The target is steroid delta-isomerase from Nocardioides: MGASRETILETIQKYVDLVATGSSADVVALYADGATLEDPVGSDVLTTREQIASFYGTLDGLEQSGRLLFARVAGNEAAFSFELATKAGDQTFTLAPIDVMTFDDDGRITSMRAFWSGEDMAVS

The starting binder is an antibody Fv: VH: EVQLLESGGGLVQPGGSLRLSCAASGFTFKLALMAWVRQAPGKGLEWVSRINAVADIIHYADSVKGRFTISRDNSKNTLYLQMNSLRAEDTAVYYCAGDMIYFNDYGRLIIPEAFNHWGQGTLVTVSS VL: DIQMTQSPSSLSASVGDRVTITCRASQSVKNYLAWYQQKPGKAPKLLIYKASNLHTGVPSRFSGSGSGTEFSLTISGLQPDDFATYYCQQTYGDSWTFGQGTKVEIK

Here is the predicted structure of the unmutated complex.
């Protein structure tokens, strides 16, 4: 018995909103104790809450916007994509990674893997 | 290995013109904000001009506005500076500089908004 | 244009010293402030971006602080390799202006 599809979709939408315009502390609160993060896939896997907090702390103070593009839920796992745009001076950097997450029975994130590379980055 | 290589410097008389080029390699040039920075002999750094990645936003220092034109060719990974109506005060080493995104130790994308790549410079001497 | 004023213009110090260089902007630049090191005959090298972030490969004895109009670069435990000229630069405005530089010399 796992989290409902509705709970998982709500967590995904909340994640996208918080990454874009929320605090890093609120993003970290979506993670279960003992969760892992690999972003992008191929980088070091983060395994402690302190490491995950440090990762998301780099988002504080950035001017960003985000929107969910699609999501697919299967059991306690999901894959989704969202567009994240970061304004830097006169430029906007845009990335739409594909994220794969697993969830515990309460709908907290137990693992996250993000698929993207620098070739997926656009600037305008 | 990131490289920025300036060329086109030399000796020119006041009122003359020069075109500087900067050949870039080892990074995704089309994503970088590029700039020219100059340094007169024995003096500090002076920002000259910058051009964003898609070349639709350009800024100049007041001292060069109307005389210098920055441009880029993203298909050739090359930055240019056309310098017209040169004056003795324009005598300097001219550096090509880039503000290029990179990934930190955690794989996070960093947008420095600072010049993390520099060429070795090309000397422009304006003298009669 | 936003004017950047560094202090001092030069200083003498010994290996192992702690040195602090300050940079003042004529108006707020928020945290859009970079620090560079330049050795004679060489191109500048980025040390710090966005006021306090250490650029990749820069030794941890370098640190930056400040926001708004007042910024500092601190070198804790000066090494022989650190004798150079240091520049601040704001990257908030249309013009990305530099301070006039601070030369750090061996005492």
């Amino acid at each position: 018995m796992g989290a409902s599809r509705e709970t998982i979709l709500e967590t995904i939408q909340k994640y996208v909103d918080l990454v874009a315009t929320g605090s890093s502390a609120d993003v970290v609160a979506l993670y279960a104790d003992g969760a892992t993060l690999e972003d992008p896939v191929g980088s070091d896997v983060l395994t402690t809450r302190e490491q995950i907090a440090s990762f998301y702390g780099t988002l504080d103070g950035l001017e960003q916007s985000g929107r969910l593009l699609f999501a697919r839920v299967a059991g306690n796992e999901a894959a989704f994509s969202f567009e994240l745009a970061t304004k830097a001076g006169d430029q906007t950097f845009t990335l739409a990674p594909i994220d794969v997450m697993t969830f515990d029975d309460d709908g907290r994130i137990t693992s996250m893997r993000a698929f993207w590379s620098g070739e997926d980055m656009a600037v305008s | 290995e990131v490289q920025l290589l300036e060329s086109g410097g030399g000796l020119v008389q006041p009122g003359g013109s020069l075109r500087l080029s900067c050949a870039a390699s080892g990074f995704t040039f089309k994503l970088a904000l590029m700039a020219w920075v100059r340094q007169a002999p024995g003096k500090g750094l002076e920002w000259v001009s910058r051009i964003n990645a898609v070349a639709d936003i350009i800024h100049y220092a007041d001292s060069v506005k109307g005389r210098f034109t920055i441009s880029r060719d993203n298909s050739k990974n090359t930055l240019y500076l056309q310098m017209n109506s040169l004056r003795a005060e324009d005598t300097a080493v001219y550096y090509c500089a880039g503000d290029m995104i990179y990934f930190n130790d955690y794989g996070r994308l960093i947008i420095p908004e600072a010049f993390n790549h520099w060429g070795q410079g090309t000397l422009v001497t304006v003298s009669s | 244009d936003i004017q950047m004023t560094q202090s001092p213009s030069s200083l003498s110090a010994s290996v192992g010293d702690r040195v602090t260089i300050t940079c003042r902007a004529s108006q707020s630049v928020k945290n859009y402030l970079a620090w560079y090191q330049q050795k004679p005959g060489k191109a500048p090298k980025l040390l710090i971006y966005k006021a306090s972030n250490l650029h990749t490969g820069v030794p941890s004895r370098f640190s930056g602080s400040g926001s708004g109009t007042e910024f500092s670069l601190t070198i804790s435990g000066l090494q022989p390799d650190d004798f150079a000229t240091y520049y601040c630069q704001q990257t908030y405005g249309d013009s990305w202006t530099f301070g006039q530089g601070t030369k750090v010399e061996i005492k």

H: and L: mark heavy- and light-chain residues, numbered sequentially along each chain; target residues have no prefix. All structures and effects on binding described here are computed predictions, not laboratory measurements.

The site combines a hydrophobic surface, including F55, F93, W116, M121 and V123, with a polar turn around D90 and Q91. CDR-H3 lies across much of that surface, and CDR-H1 meets it at M121 and V123. From CDR-H2, H:R50 forms a salt bridge with D90, and the backbone of H:A53 hydrogen-bonds to Q91.

## Candidate 1

The first replacements are H:H59→N/H:D105→R/H:G107→Y/H:I111→H. Originally, H:H59 grazes D90, H:D105 grazes D44, and H:G107 lies near D39, P40, S43 and W116, while H:I111 rests on T86, A88 and F93.

By the model, this candidate is far less likely to bind, and it is discarded. It has no reliable placement from which to read contacts. Crowding by the tyrosine or loss of isoleucine packing could be responsible.

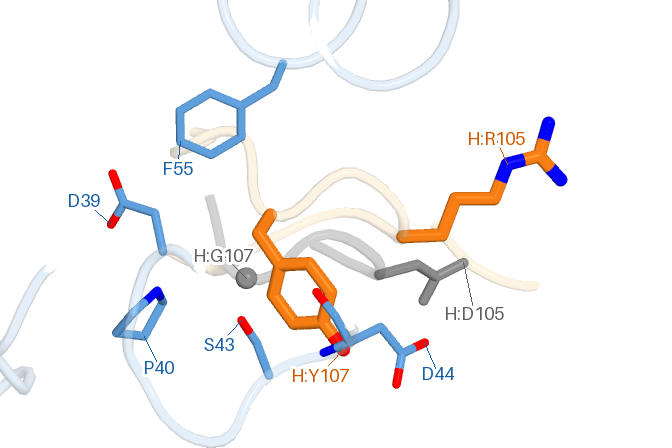
H:G107→Y and H:D105→R near D39, P40, S43 and D44, with old side chains gray, new ones orange and target residues blue. Each close-up shows one of several predicted models, with close polar atoms joined by dashes; the text follows the consensus of the predictions, so the two can differ.

## Candidate 2

Next comes H:L31→Y/H:V54→L/H:I101→L/H:R108→W. H:L31 lies against M121 and V123, H:V54 against V123, and H:I101 against F93 and M121. H:R108 runs along F55, T58 and L59, hydrogen-bonding to T58.

The set is predicted to weaken binding greatly, so the starting design stays. The model cannot position this Fv with confidence. Tryptophan may fail to reproduce arginine's flexible reach to T58, but no single replacement can be blamed.

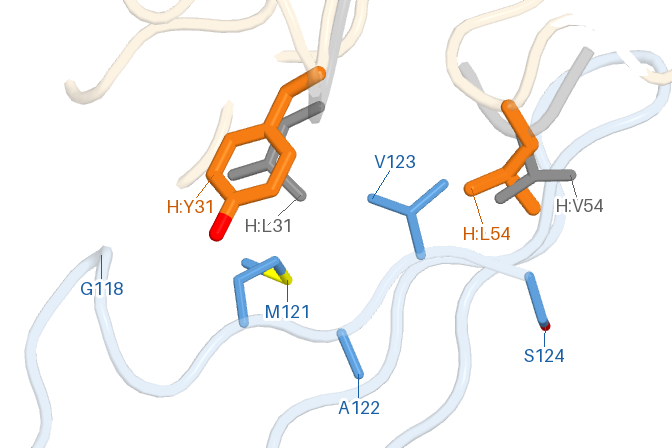
H:L31→Y and H:V54→L beside M121, V123 and S124.

## Candidate 3

H:L31→F alone changes the CDR-H1 leucine that touches M121 and V123.

Expected affinity is about the same, and leucine is retained. Phenylalanine meets the same partners, suggesting that this patch accepts either hydrophobic shape.

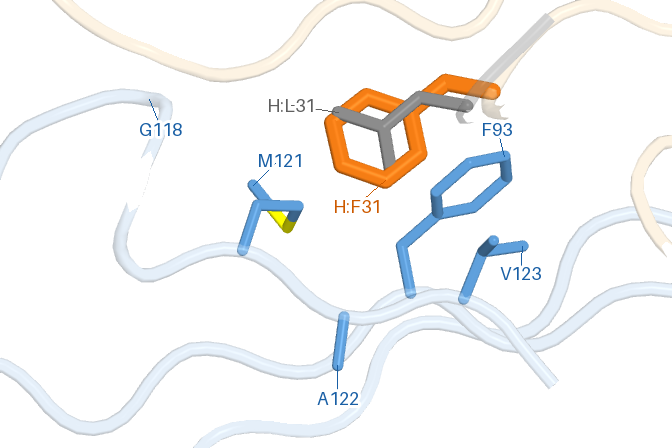
H:L31→F beside F93, M121 and V123.

## Candidate 4

H:D99→I removes a charge at the base of CDR-H3, where the aspartate has no lasting contact with the target.

The replacement is predicted to be harmless but offers no gain, and it is not adopted. Isoleucine also stays off the target. Elsewhere in the loop, H:F103 picks up P40 and H:L109 picks up W116, so added contacts need not mean a better prediction.

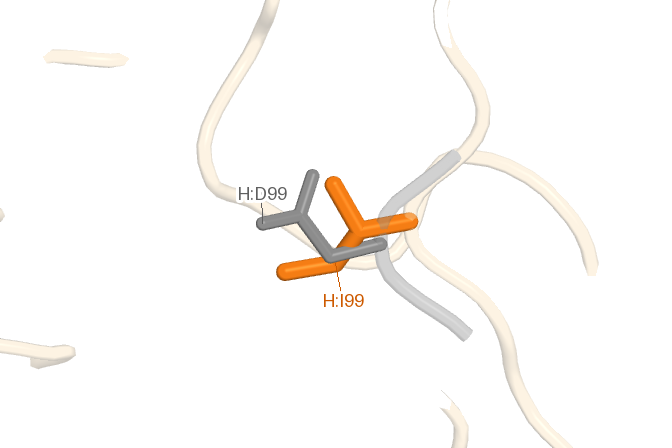
H:D99→I, with no target residue close enough to draw.

## Candidate 5

This candidate combines H:L31→F/H:D99→I/H:Y106→L/L:Y92→G. H:L31 touches M121 and V123, while H:Y106 in CDR-H3 only skims D39, S43, L46, S54 and F55. Neither H:D99 nor L:Y92, in CDR-L3, steadily engages the target.

The modelled interaction gets stronger, making this the best design so far. H:L106 settles against L46, S54 and F55, H:F31 reaches F93 as well as M121 and V123, and H:I110 gains T58. H:I99 and L:G92 remain out of contact. A closer fit of leucine than tyrosine at H:106 is a plausible cause, since the first two replacements were neutral separately, but the light-chain change or the combination may also matter.

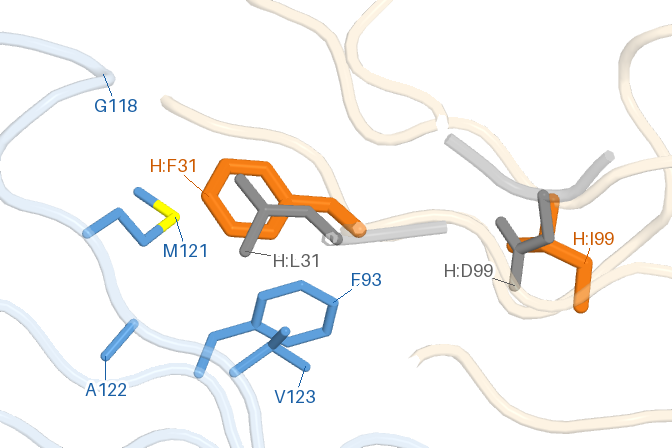
H:L31→F and H:D99→I, shown with F93, M121 and V123.

## Candidate 6

H:A32→S/H:I101→Y alters a CDR-H1 alanine that brushes Q91 and the CDR-H3 isoleucine seated on F93.

The pair is expected to reduce affinity sharply and is dropped. Serine still brushes Q91, but tyrosine hardly engages F93; H:I110 also loses T58, and H:I111 loses T86. The large ring may displace the loop, although its effect is not isolated.

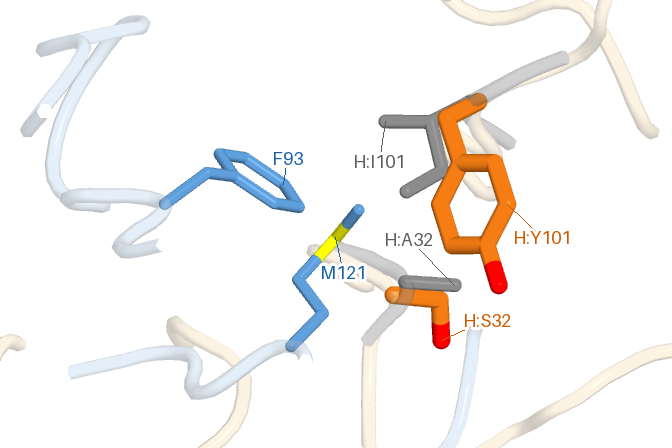
H:I101→Y and H:A32→S, shown with F93 and M121.

## Candidate 7

H:L33→H/H:V54→M/H:L106→H/H:E113→M spans all the heavy-chain CDRs. H:L33 contacts Q91, H:V54 contacts V123 and S124, and H:L106 contacts L46, S54 and F55. H:E113 leans on A88 and hydrogen-bonds to the G89 backbone.

Binding is predicted to weaken, and none of these is kept. Both histidines make only glancing contacts, H:M54 retains just S124, and H:I110 leaves T58. H:M113 touches A88 and G89 without the hydrogen bond. Several small losses probably add up.

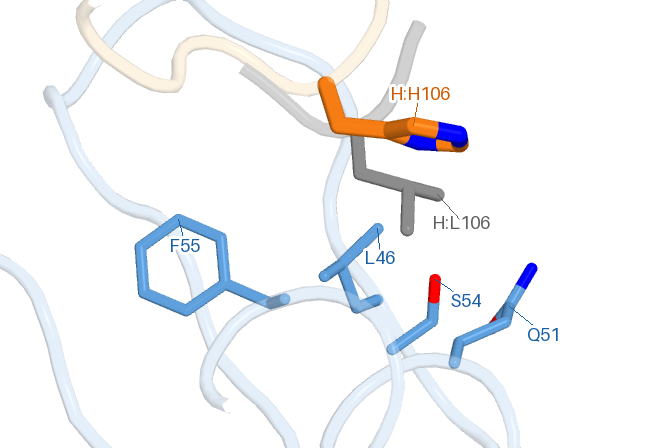
H:L106→H beside L46, Q51, S54 and F55.

## Candidate 8

In H:N52→T/H:I101→L, the original CDR-H2 asparagine rests on Q91 and the isoleucine on F93.

This candidate is more likely to bind, by the model, and becomes the best design so far. Threonine keeps Q91, while leucine spans F93 and M121. Because leucine branches farther from the backbone than isoleucine, it may fit this surface better at the same volume.

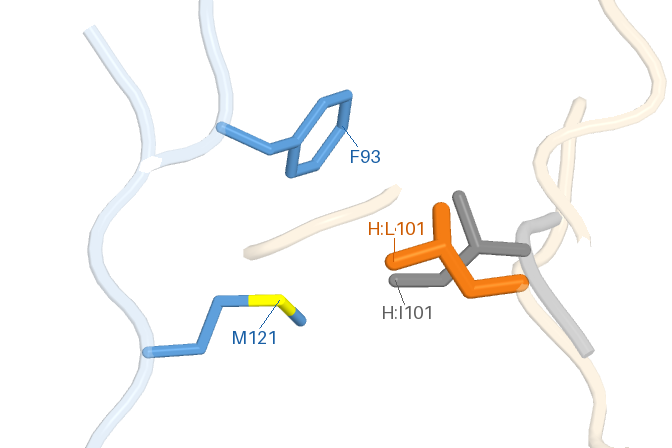
H:I101→L beside F93 and M121.

## Candidate 9

H:T52→N reverses the replacement next to Q91, leaving H:L101 in place.

The modelled interaction is essentially unchanged, and threonine stays. Asparagine also contacts Q91, and H:F31 regains F93. Since either residue serves at H:52, the preceding gain most likely comes from H:I101→L, even though that replacement was also part of the discarded candidate 2.

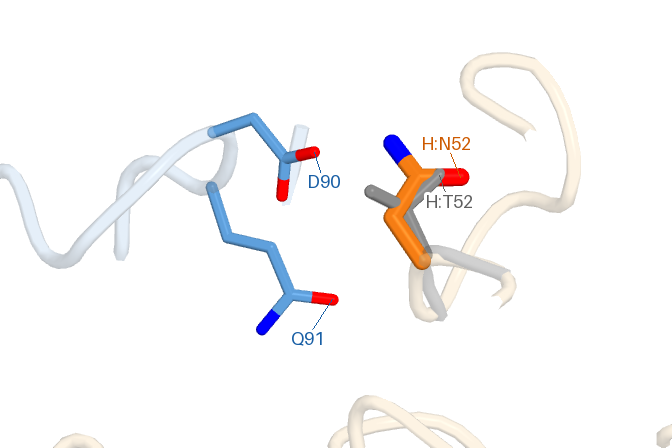
H:T52→N beside D90 and Q91.

## Candidate 10

The replacements are H:I58→T/H:L101→I/H:N104→D/H:L109→M. H:I58 in CDR-H2 has no steady partner. In CDR-H3, H:L101 covers F93 and M121, H:N104 grazes T58, and H:L109 covers W116 and M121.

Together they are predicted to be harmful and are set aside. H:I101 keeps both partners, but H:D104 drifts from T58, H:M109 loses W116, H:F103 loses P40 and H:L106 loses L46. H:R108 gains contact with S54, trading its T58 hydrogen bond for one to the S54 backbone. The pattern suggests a less favorable seating of the whole loop.

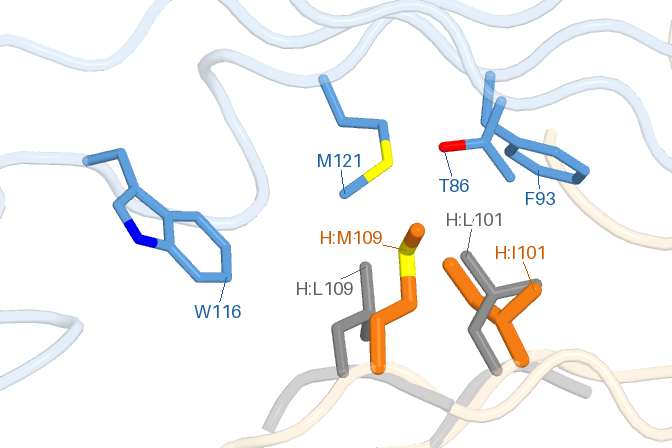
H:L101→I and H:L109→M among T86, F93, W116 and M121.

## Candidate 11

H:I57→H/H:I111→V changes a CDR-H2 isoleucine lying against D90 and a CDR-H3 isoleucine lying against T86 and F93.

The modelled interaction gets weaker, so both isoleucines remain. Histidine still meets D90, whereas valine holds F93 and exchanges T86 for A88. Valine's shorter reach may be costly, though the more polar histidine could contribute too.

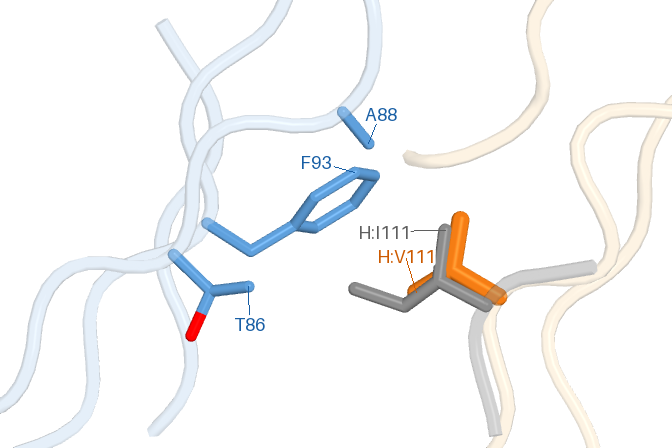
H:I111→V beside T86, A88 and F93.

## Candidate 12

H:L106→H now appears alone, replacing the leucine that sits on L46, S54 and F55.

It is expected to reduce affinity and is not carried forward. Histidine keeps only S54, while H:I111 gains A88. Like the original tyrosine, histidine makes little of L46 and F55, suggesting that they prefer an aliphatic partner to a ring bearing polar groups.

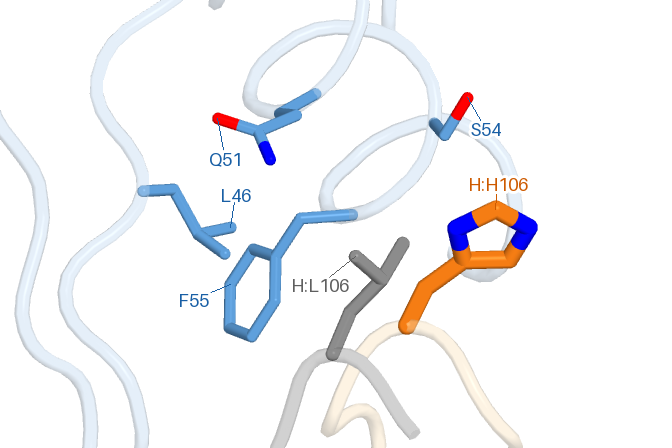
H:L106→H, shown with L46, Q51, S54 and F55.

## Candidate 13

H:F31→N puts a small amide where phenylalanine covers M121, A122 and V123.

The model makes this candidate less likely to bind, and phenylalanine is kept. Asparagine reaches only V123, and H:L109 also loses M121. Given the similar showing of leucine and phenylalanine, the need is probably for hydrophobic bulk rather than an aromatic ring.

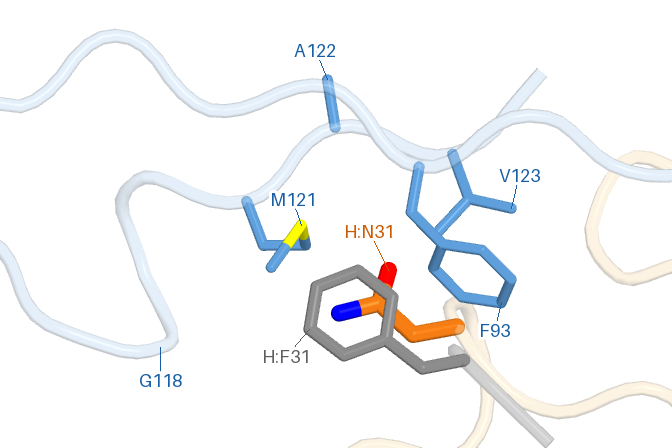
H:F31→N beside M121, A122 and V123.

## Candidate 14

H:M100→V changes a residue near the base of CDR-H3 that has no steady target contact.

The replacement is predicted to strengthen binding and is adopted. Valine makes no steady contact either, so contacts do not explain the gain. Its β-branched side chain might restrain the loop, but that is conjecture.

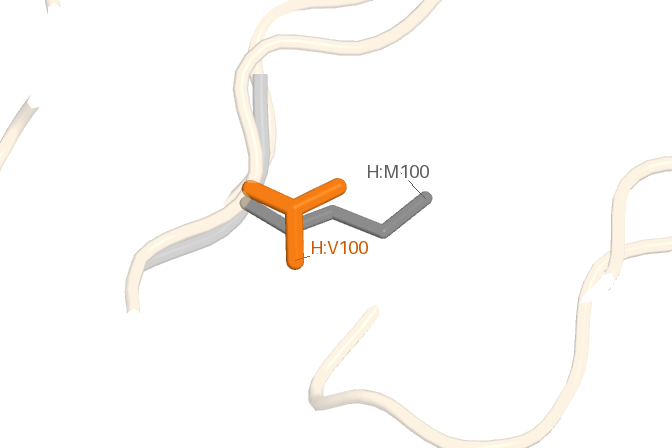
H:M100→V, with no target residue close enough to draw.

## The design and its site

Candidate 14 is the best overall and, by the model, far more likely to bind than the starting Fv. It carries H:L31→F/H:N52→T/H:D99→I/H:M100→V/H:I101→L/H:Y106→L/L:Y92→G. Its confidently predicted interface belongs mostly to the heavy chain, with L:K50 adding a hydrogen bond to the G61 backbone.

Its sequence is: VH: EVQLLESGGGLVQPGGSLRLSCAASGFTFKFALMAWVRQAPGKGLEWVSRITAVADIIHYADSVKGRFTISRDNSKNTLYLQMNSLRAEDTAVYYCAGIVLYFNDLGRLIIPEAFNHWGQGTLVTVSS VL: DIQMTQSPSSLSASVGDRVTITCRASQSVKNYLAWYQQKPGKAPKLLIYKASNLHTGVPSRFSGSGSGTEFSLTISGLQPDDFATYYCQQTGGDSWTFGQGTKVEIK

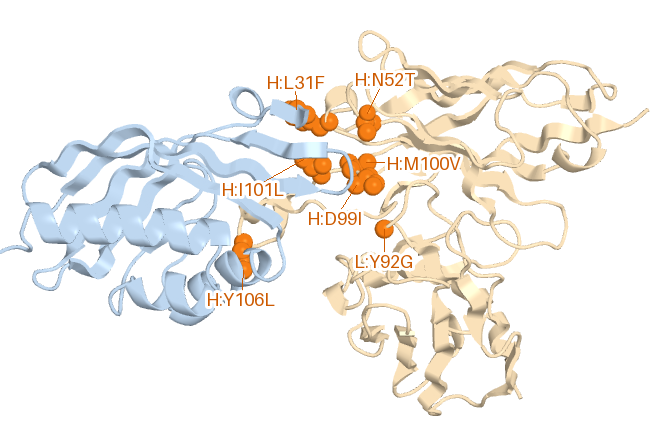
The final complex, with the target pale blue, the binder pale orange and side chains that differ from the start as orange spheres.

The predictions favor closely fitted hydrophobic side chains: leucine or phenylalanine at H:31 for M121 and V123, leucine at H:101 for F93 and M121, and leucine at H:106 for L46 and F55. H:F103 and H:L109 cover W116, and H:I111 covers T86 and F93, although these were never varied alone. Away from the target, valine is favored over methionine at H:100.

The polar contacts present at both start and finish are H:R50 with D90, the H:A53 backbone with Q91, and H:R108 with T58. Beside Q91, H:52 accepts threonine or asparagine.

The predictions most directly disfavor asparagine at H:31 and histidine at H:106, both polar residues facing hydrophobic patches. With less certainty, because they appeared only in combinations, they also discourage new rings at H:101, H:107, H:108 and H:111.